# Tuning a minibinder against a FeoA-like domain

The binder covers a two-part surface on its target, a ferrous iron transporter FeoA-like domain-containing protein from the Terrabacteria group. One part is made of strands that offer polar side chains, exposed backbone and hydrophobic patches. The other is a neighbouring helix.

Target sequence: MSHAMVVEGARCQSGSAGSSCQPMPLAFLRSGDAAKVVRVRGKGEVHHHLENLGFVEGAAVSVVSEQAGNFIVQVKGANVALDRSVASKIIVA

Starting binder, 86 residues: PSMEEIANEASEPKARRLLLLYVRALKVNMEQDKKKGLSMKTAIKDIKNAEKMIGFQLSLVPGAKEALKIMKKIDKQYLKEVKALQ

The two are predicted to dock like this:
Amino acid sequence: MSHAMVVEGARCQSGSAGSSCQPMPLAFLRSGDAAKVVRVRGKGEVHHHLENLGFVEGAAVSVVSEQAGNFIVQVKGANVALDRSVASKIIVA
Amino acid sequence: PSMEEIANEASEPKARRLLLLYVRALKVNMEQDKKKGLSMKTAIKDIKNAEKMIGFQLSLVPGAKEALKIMKKIDKQYLKEVKALQ
């Protein structure tokens, strides 16, 4: 068994790129991956800004570019640049 | 100087990385604008949109004041490059 999804919060087995059965941070996606927003973690201004940009439950997001943990993602037809810290607050599935 | 060289003027490492990310975002937006009709109006809109999230992220790290000044220098260089491309 070279790999398996056997624990709570485990990733789906083999599936489409950018798709996940289990919620995970956007920061785990790679260029070309697509997913949907489950929620934005945290409180305060970061949370508010992300929701204003369109990161709300059910929103489609796709990773345009990822380099060294810095992301350019497309949401609601607009490109948004996020560093790893902010990208980790966006939970997708 | 290039937008990347301007971004590298930032002394704080986290701020410098955010400014380089900002340059990447502007370049992605410019390439998309070329397909729709590149103009100074769309370039200014791109700056406003990209500044929203990057400006906020810059406010959370050391050296925010310096980095925001540098971001404005990047804006000027971006508009210069757009004007040259028409």
């Amino acid at each position: 068994m070279s790999h398996a999804m056997v624990v709570e919060g485990a990733r789906c087995q083999s599936g489409s790129a950018g798709s996940s059965c289990q919620p995970m941070p956007l920061a785990f996606l790679r260029s070309g991956d697509a997913a949907k927003v489950v929620r934005v973690r945290g409180k305060g201004e970061v949370h508010h800004h992300l929701e204003n940009l369109g990161f709300v439950e059910g929103a489609a997001v796709s990773v345009v570019s990822e380099q060294a943990g810095n992301f350019i993602v497309q949401v609601k037809g607009a490109n948004v640049a996020l560093d790893r810290s902010v990208a980790s607050k966006i939970i997708v599935a | 100087p290039s937008m990347e060289e301007i971004a590298n003027e930032a002394s704080e490492p986290k701020a410098r990385r955010l400014l380089l990310l900002y340059v990447r975002a502007l370049k992605v937006n410019m390439e998309q604008d070329k397909k729709k009709g590149l103009s100074m109006k769309t370039a200014i809109k791109d700056i406003k949109n990209a500044e929203k999230m990057i400006g906020f992220q810059l406010s959370l790290v050391p050296g925010a004041k310096e980095a925001l000044k540098i971001m404005k220098k990047i804006d000027k260089q971006y508009l210069k490059e757009v004007k040259a491309l028409q």

The binder's second helix lies across the strands, near target residues S65, Q67, N70, I72 and N79. Its third helix meets the target helix running through E45 to L53, and both reach the target's A81 to D83 stretch.

Nothing here is measured in a lab: every structure and outcome is a computed prediction. Each variant is made from, and compared with, the best design so far, called the template. Replacements are always in the binder.

## 1. R24D

Binder R24, in the second helix, hydrogen-bonds to target S65 and Q67 and rests against Q67 and I72. Is R24D a predicted gain, a loss or a wash?

A loss, so the starting design remains the template. The aspartate only grazes target I72 and makes neither hydrogen bond. It is probably too short to reach the polar groups that arginine contacts.

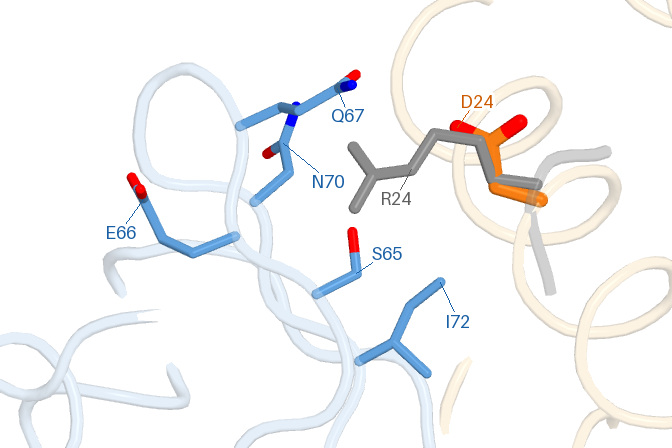
R24D near target S65, Q67, N70 and I72, with the old side chain in gray, the new one in orange and target residues in blue. Throughout, dashed lines are the polar contacts of just the one model drawn; the text follows the consensus of the predictions, so the two can differ.

## 2. L18F

Binder L18, earlier in the same helix, leans on target D83. What happens to predicted binding when L18F is introduced?

It stays about the same, and the replacement is not kept. Phenylalanine also rests on target D83, while binder Q57 loses its hydrogen bonds to the backbone of target A81 and D83. The position seems to accept a larger hydrophobic group without profiting from it.

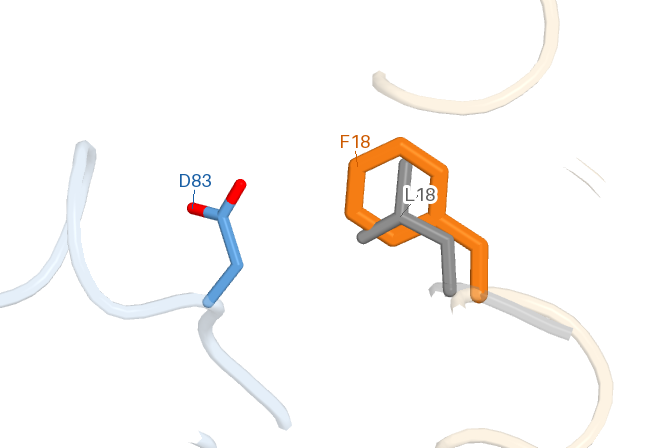
L18F beside target D83.

## 3. L18P and I54L

Binder L18 touches target D83, and binder I54, in the third helix, touches target A81. With L18P and I54L, is the design expected to bind worse than the template?

Yes, far worse, and it can no longer be placed reliably on the target. Proline lacks the backbone NH that a helix uses for hydrogen bonding, making it a plausible culprit, but this variant does not separate the two replacements.

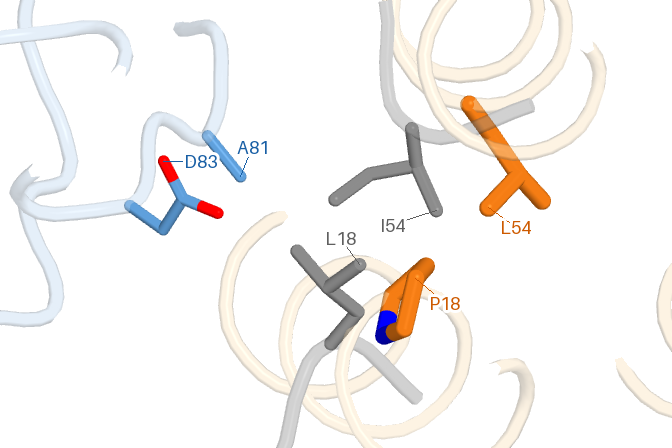
L18P and I54L with target A81 and D83.

## 4. I54V

Here binder I54, which sits against target A81, changes alone. True or false: I54V weakens predicted binding?

True, it becomes weaker, and isoleucine stays. Valine keeps the branched shape but is one carbon smaller, and it scarcely reaches target A81. That extra carbon probably helps close the gap between the proteins.

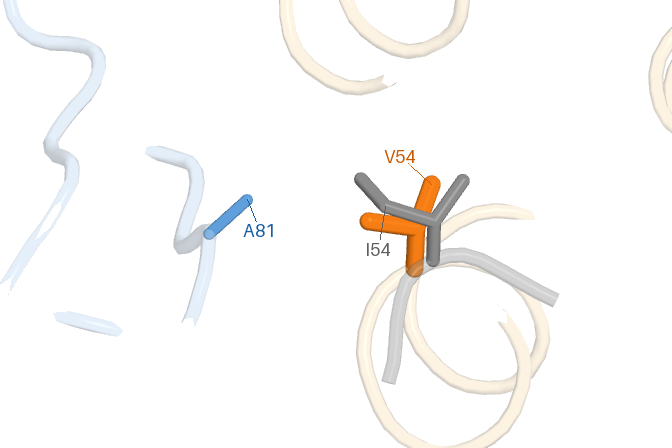
I54V beside target A81.

## 5. F56L

Binder F56, in the third helix, lies against E45, V46 and H49 of the target helix. Does F56L disrupt the modelled association?

No, it promotes it greatly, and this variant becomes the template. Leucine touches the same target residues, while binder K52 gains contact with target H49 and binder M53 loses contact with target L53. A smaller, nonaromatic side chain may let the helices settle together more comfortably, though the contacts alone do not explain so large a gain.

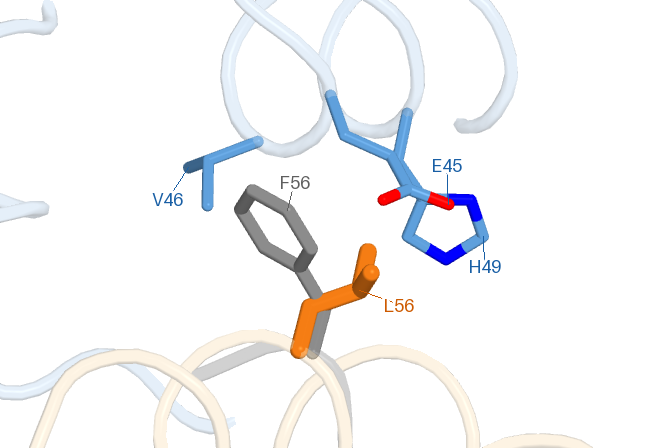
F56L with target E45, V46 and H49.

## 6. V28W and K52S

Binder V28, in the second helix, touches target I72, and binder K52, in the third, touches target H49. With V28W and K52S, is the binder predicted to be less sticky toward the target?

Yes, much less sticky, and no dependable binding arrangement emerges. Tryptophan may crowd the strands, and serine may fall short of the histidine. Either or both could be responsible.

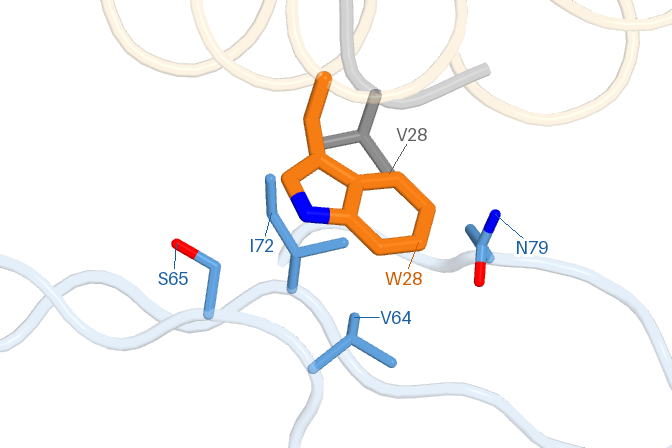
V28W with target V64, S65, I72 and N79.

## 7. L21N

Binder L21, in the second helix, nestles against target N70, A81 and L82. For predicted binding, is L21N a gain, a loss or a wash?

A large loss. Asparagine still touches target N70 and A81 and adds a hydrogen bond to the backbone of target F71, but it leaves target L82. Other contacts shift: binder R17, A25 and V28 gain some, while binder R24, K52 and M53 lose some. The new bond apparently cannot make up for leucine's hydrophobic fit.

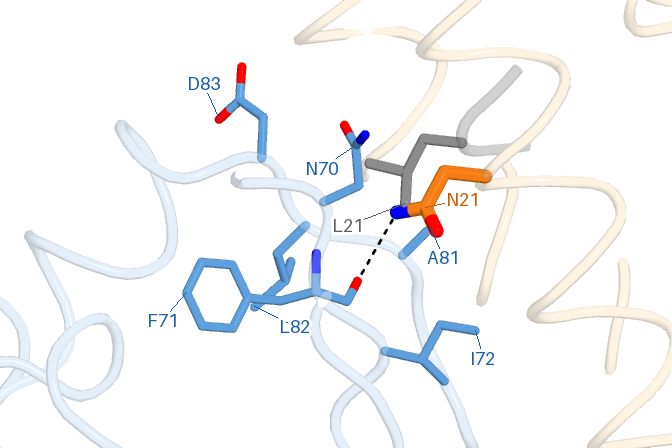
L21N among target N70, F71, A81 and L82.

## 8. Q57R

Binder Q57, in the third helix, hydrogen-bonds to the backbone of target A81 and D83 and touches target L82 and V86. If Q57R goes in, what happens to computed binding?

It decreases sharply, leaving the binder's position uncertain. Glutamine's amide can both donate and accept hydrogen bonds, which suits exposed backbone. Arginine is longer and charged, and its side chain only donates, so it probably fits this spot poorly.

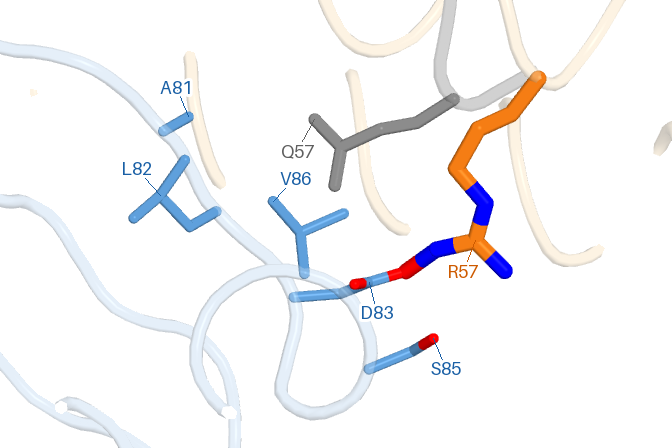
Q57R with target A81, L82, D83 and V86.

## 9. M53N and L56F

In the third helix, binder M53 touches target H49, L50, V80 and L82, and binder L56 touches target E45, V46 and H49. After M53N and L56F, is predicted binding worse than the template's?

Yes, far worse. Asparagine hydrogen-bonds to target H49 and the A81 backbone and still touches V80, but gives up L50 and L82. Phenylalanine keeps leucine's partners, while binder K52 leaves target H49. Since L56F undoes an earlier large gain, the decline cannot be pinned on M53N.

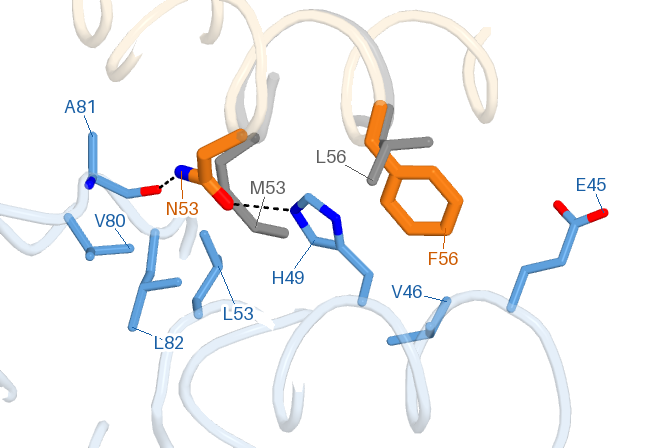
M53N and L56F with target E45, V46, H49, V80, A81 and L82.

## 10. M30R and T42K

Neither binder M30, in the second helix, nor binder T42, in the third, makes lasting contact with the target. True or false: M30R with T42K weakens predicted binding?

False, it becomes stronger, and both replacements join F56L in the template. Neither new residue touches the target consistently, so contacts do not explain the gain. Added positive charge or steadier helices might contribute, and neither replacement can be credited alone.

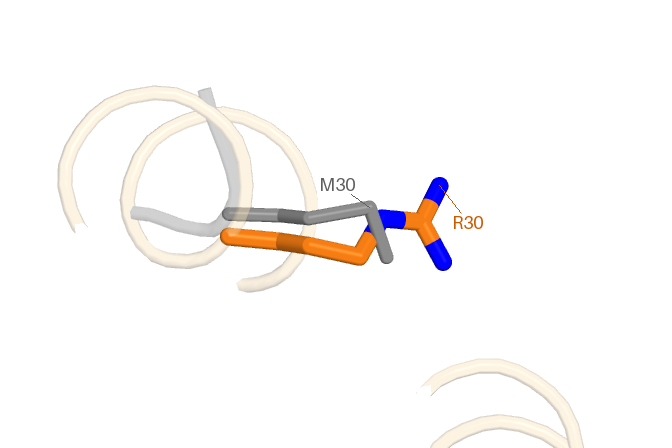
M30R, with no target residue near enough to be drawn.

## 11. R24Y

In this template, binder R24 hydrogen-bonds to target S65, Q67 and the N70 backbone, and lies along Q67 and I72. Does R24Y disrupt the predicted association?

Yes, severely, and the complex has no trustworthy geometry. Tyrosine is large, but a rigid ring with one hydroxyl is unlikely to reproduce the bonds made by arginine's flexible chain and branched tip.

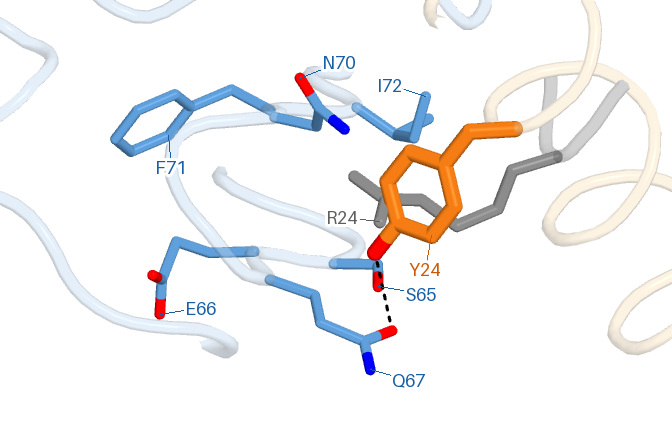
R24Y with target S65, Q67, N70 and I72.

## 12. M53I and I54K

Binder M53 sits against target L50, V80 and L82, while binder I54 now just brushes target A81. Do M53I and I54K make the modelled binder less sticky?

Yes, far less sticky, with no convincing placement on the target. Isoleucine branches close to the backbone and may fit where methionine does only with difficulty, while lysine brings a charge next to a nonpolar spot. Their separate effects are unknown.

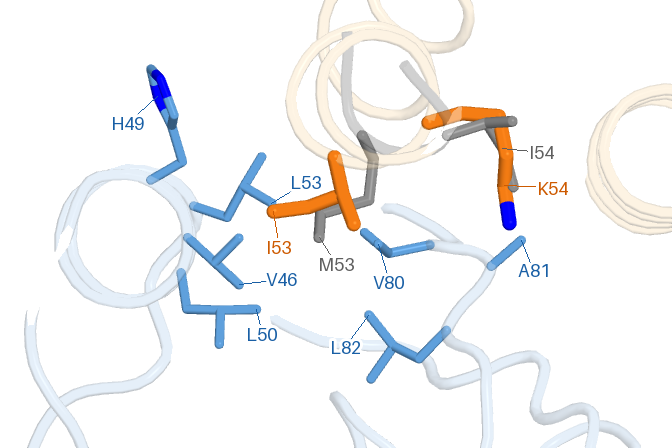
M53I and I54K with target L50, V80, A81 and L82.

## 13. L21F and M53S

Binder L21 touches target N70, A81 and L82, and binder M53 touches target L50, V80 and L82. Are L21F and M53S together a computed gain, a loss or a wash?

A large loss, and the model is too uncertain to show new contacts. Both positions meet target L82, so added bulk at one and lost bulk at the other may spoil a shared hydrophobic cluster.

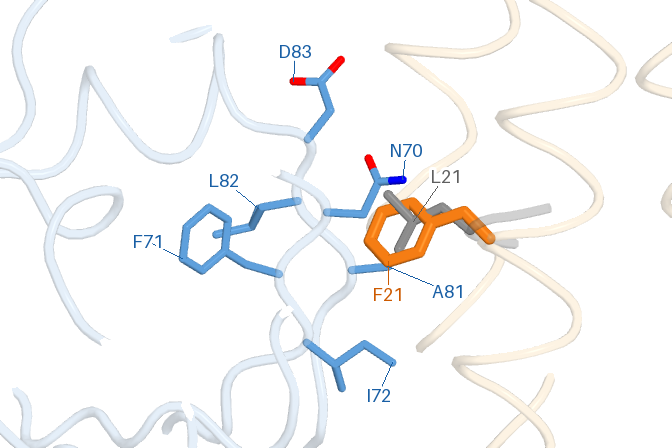
L21F among target N70, I72, A81 and L82.

## 14. V28E and M53S

Binder V28 now only skims target V64, I72 and N79, while binder M53 rests on target L50, V80 and L82. What do V28E and M53S do to expected binding?

It drops steeply. Glutamate lies against target V64. Serine touches target V80 and hydrogen-bonds to the A81 backbone but misses L50 and L82, and binder K52 moves from target H49 to target L53. Lost hydrophobic contact is a plausible cause, as is a charge beside a nonpolar patch.

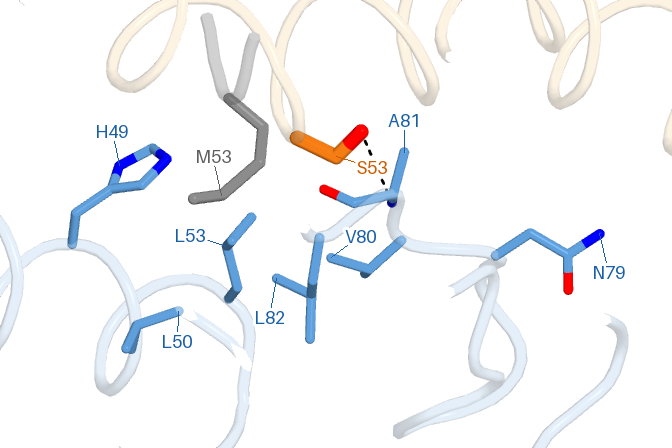
M53S with target L50, V80, A81 and L82.

## 15. K52G and M53L

Binder K52 leans on target H49, and binder M53 on target L50, V80 and L82. With K52G and M53L, is the design predicted to bind worse than the template?

Yes, much worse. Glycine hardly meets target H49, and leucine makes only glancing contacts, including with target L50 and L82. Binder L18, L21 and R24 also lose contacts, although binder N49 now reaches target A78. Glycine may loosen the helix, and leucine may lack methionine's reach, but the effects are entangled.

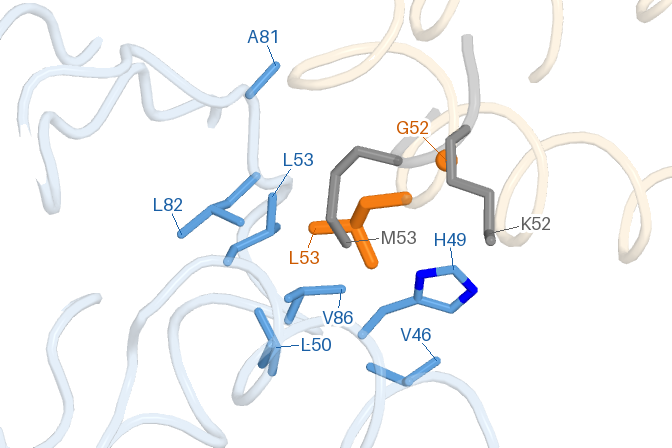
K52G and M53L with target V46, H49, L50, L53 and L82.

## 16. L21I

Binder L21 fits against target N70, A81 and L82. True or false: replacing it with its isomer, L21I, weakens predicted binding?

True, and by a wide margin, with no reliable docked arrangement. Size and hydrophobicity hardly change, but the branch moves closer to the backbone. Together with L21N, this suggests that the site needs leucine's shape as well as its nonpolar character.

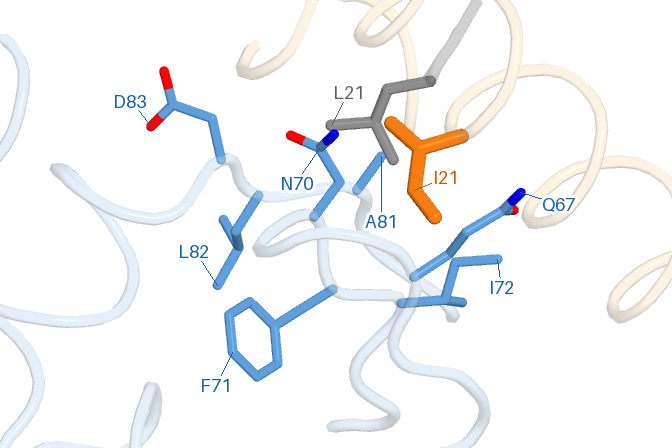
L21I among target N70, I72, A81 and L82.

## 17. Q57L

Binder Q57 hydrogen-bonds to the backbone of target A81 and D83 and touches target V86. Does Q57L disrupt the computed association?

Yes, greatly. Leucine keeps contact with target V86 but cannot form those bonds, and new contacts from binder L21 and K52 do not compensate. The same bonds vanish with L18F at little cost, so part of the penalty may come from covering polar backbone with a nonpolar group.

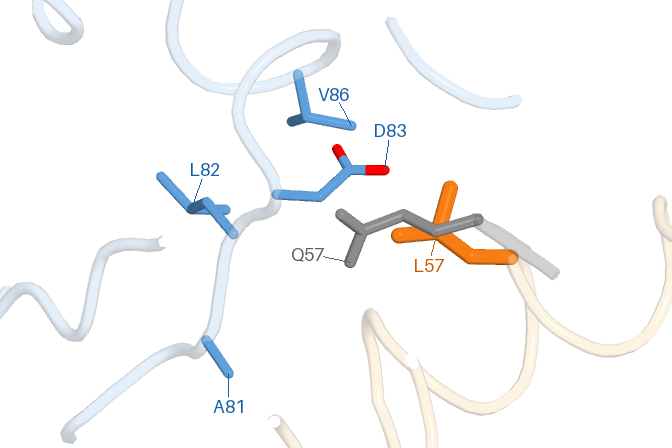
Q57L with target A81, L82, D83 and V86.

## 18. R24L and K52G

Binder R24 bonds to target S65, Q67 and the N70 backbone and touches I72, while binder K52 rests on target H49. With R24L and K52G, is the binder expected to be less sticky?

Yes, far less sticky, and where it would sit is unclear. Leucine cannot make arginine's hydrogen bonds, which fits the other results at that position, though glycine may add to the damage.

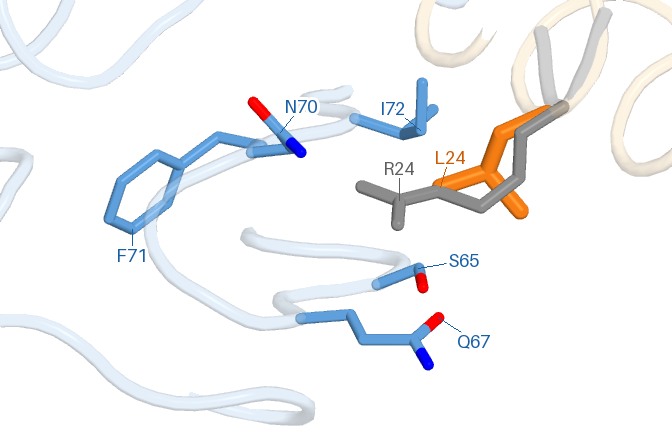
R24L with target S65, Q67, N70 and I72.

## What does this target want from a binder?

The best design carries F56L, M30R and T42K. It is predicted to bind far better than the start, with a confidently modelled interface.

Final binder: PSMEEIANEASEPKARRLLLLYVRALKVNREQDKKKGLSMKKAIKDIKNAEKMIGLQLSLVPGAKEALKIMKKIDKQYLKEVKALQ

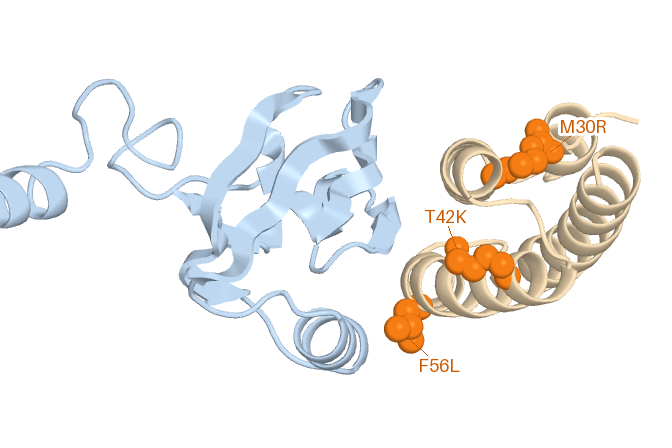
The final complex, with the target in pale blue, the binder in pale orange and side chains that differ from the start as orange spheres.

Along the target's strands, the predictions favor leucine at binder position 21 for its hydrophobic shape, arginine at 24 for its reach and hydrogen bonds, and glutamine at 57 to pair with exposed backbone. Binder N29 and Q32 also hydrogen-bond to target N79, but no variant tests them. Binder position 18 accepts leucine or phenylalanine, and 54 does better with isoleucine than valine.

Against the target's helix, they strongly favor leucine over phenylalanine at binder position 56. Binder M53, which spans target L50, V80 and L82, and binder K52, beside target H49, look worth keeping, although neither is ever changed alone. Away from the contact surface, binder R30 and K42 help as a pair.

The predictions disfavor aspartate or tyrosine at binder position 24, polar or differently branched side chains at 21, and arginine or leucine at 57. Proline or glycine in the contacting helices, and bulk or charge at 28, also look risky, though that evidence comes only from paired replacements.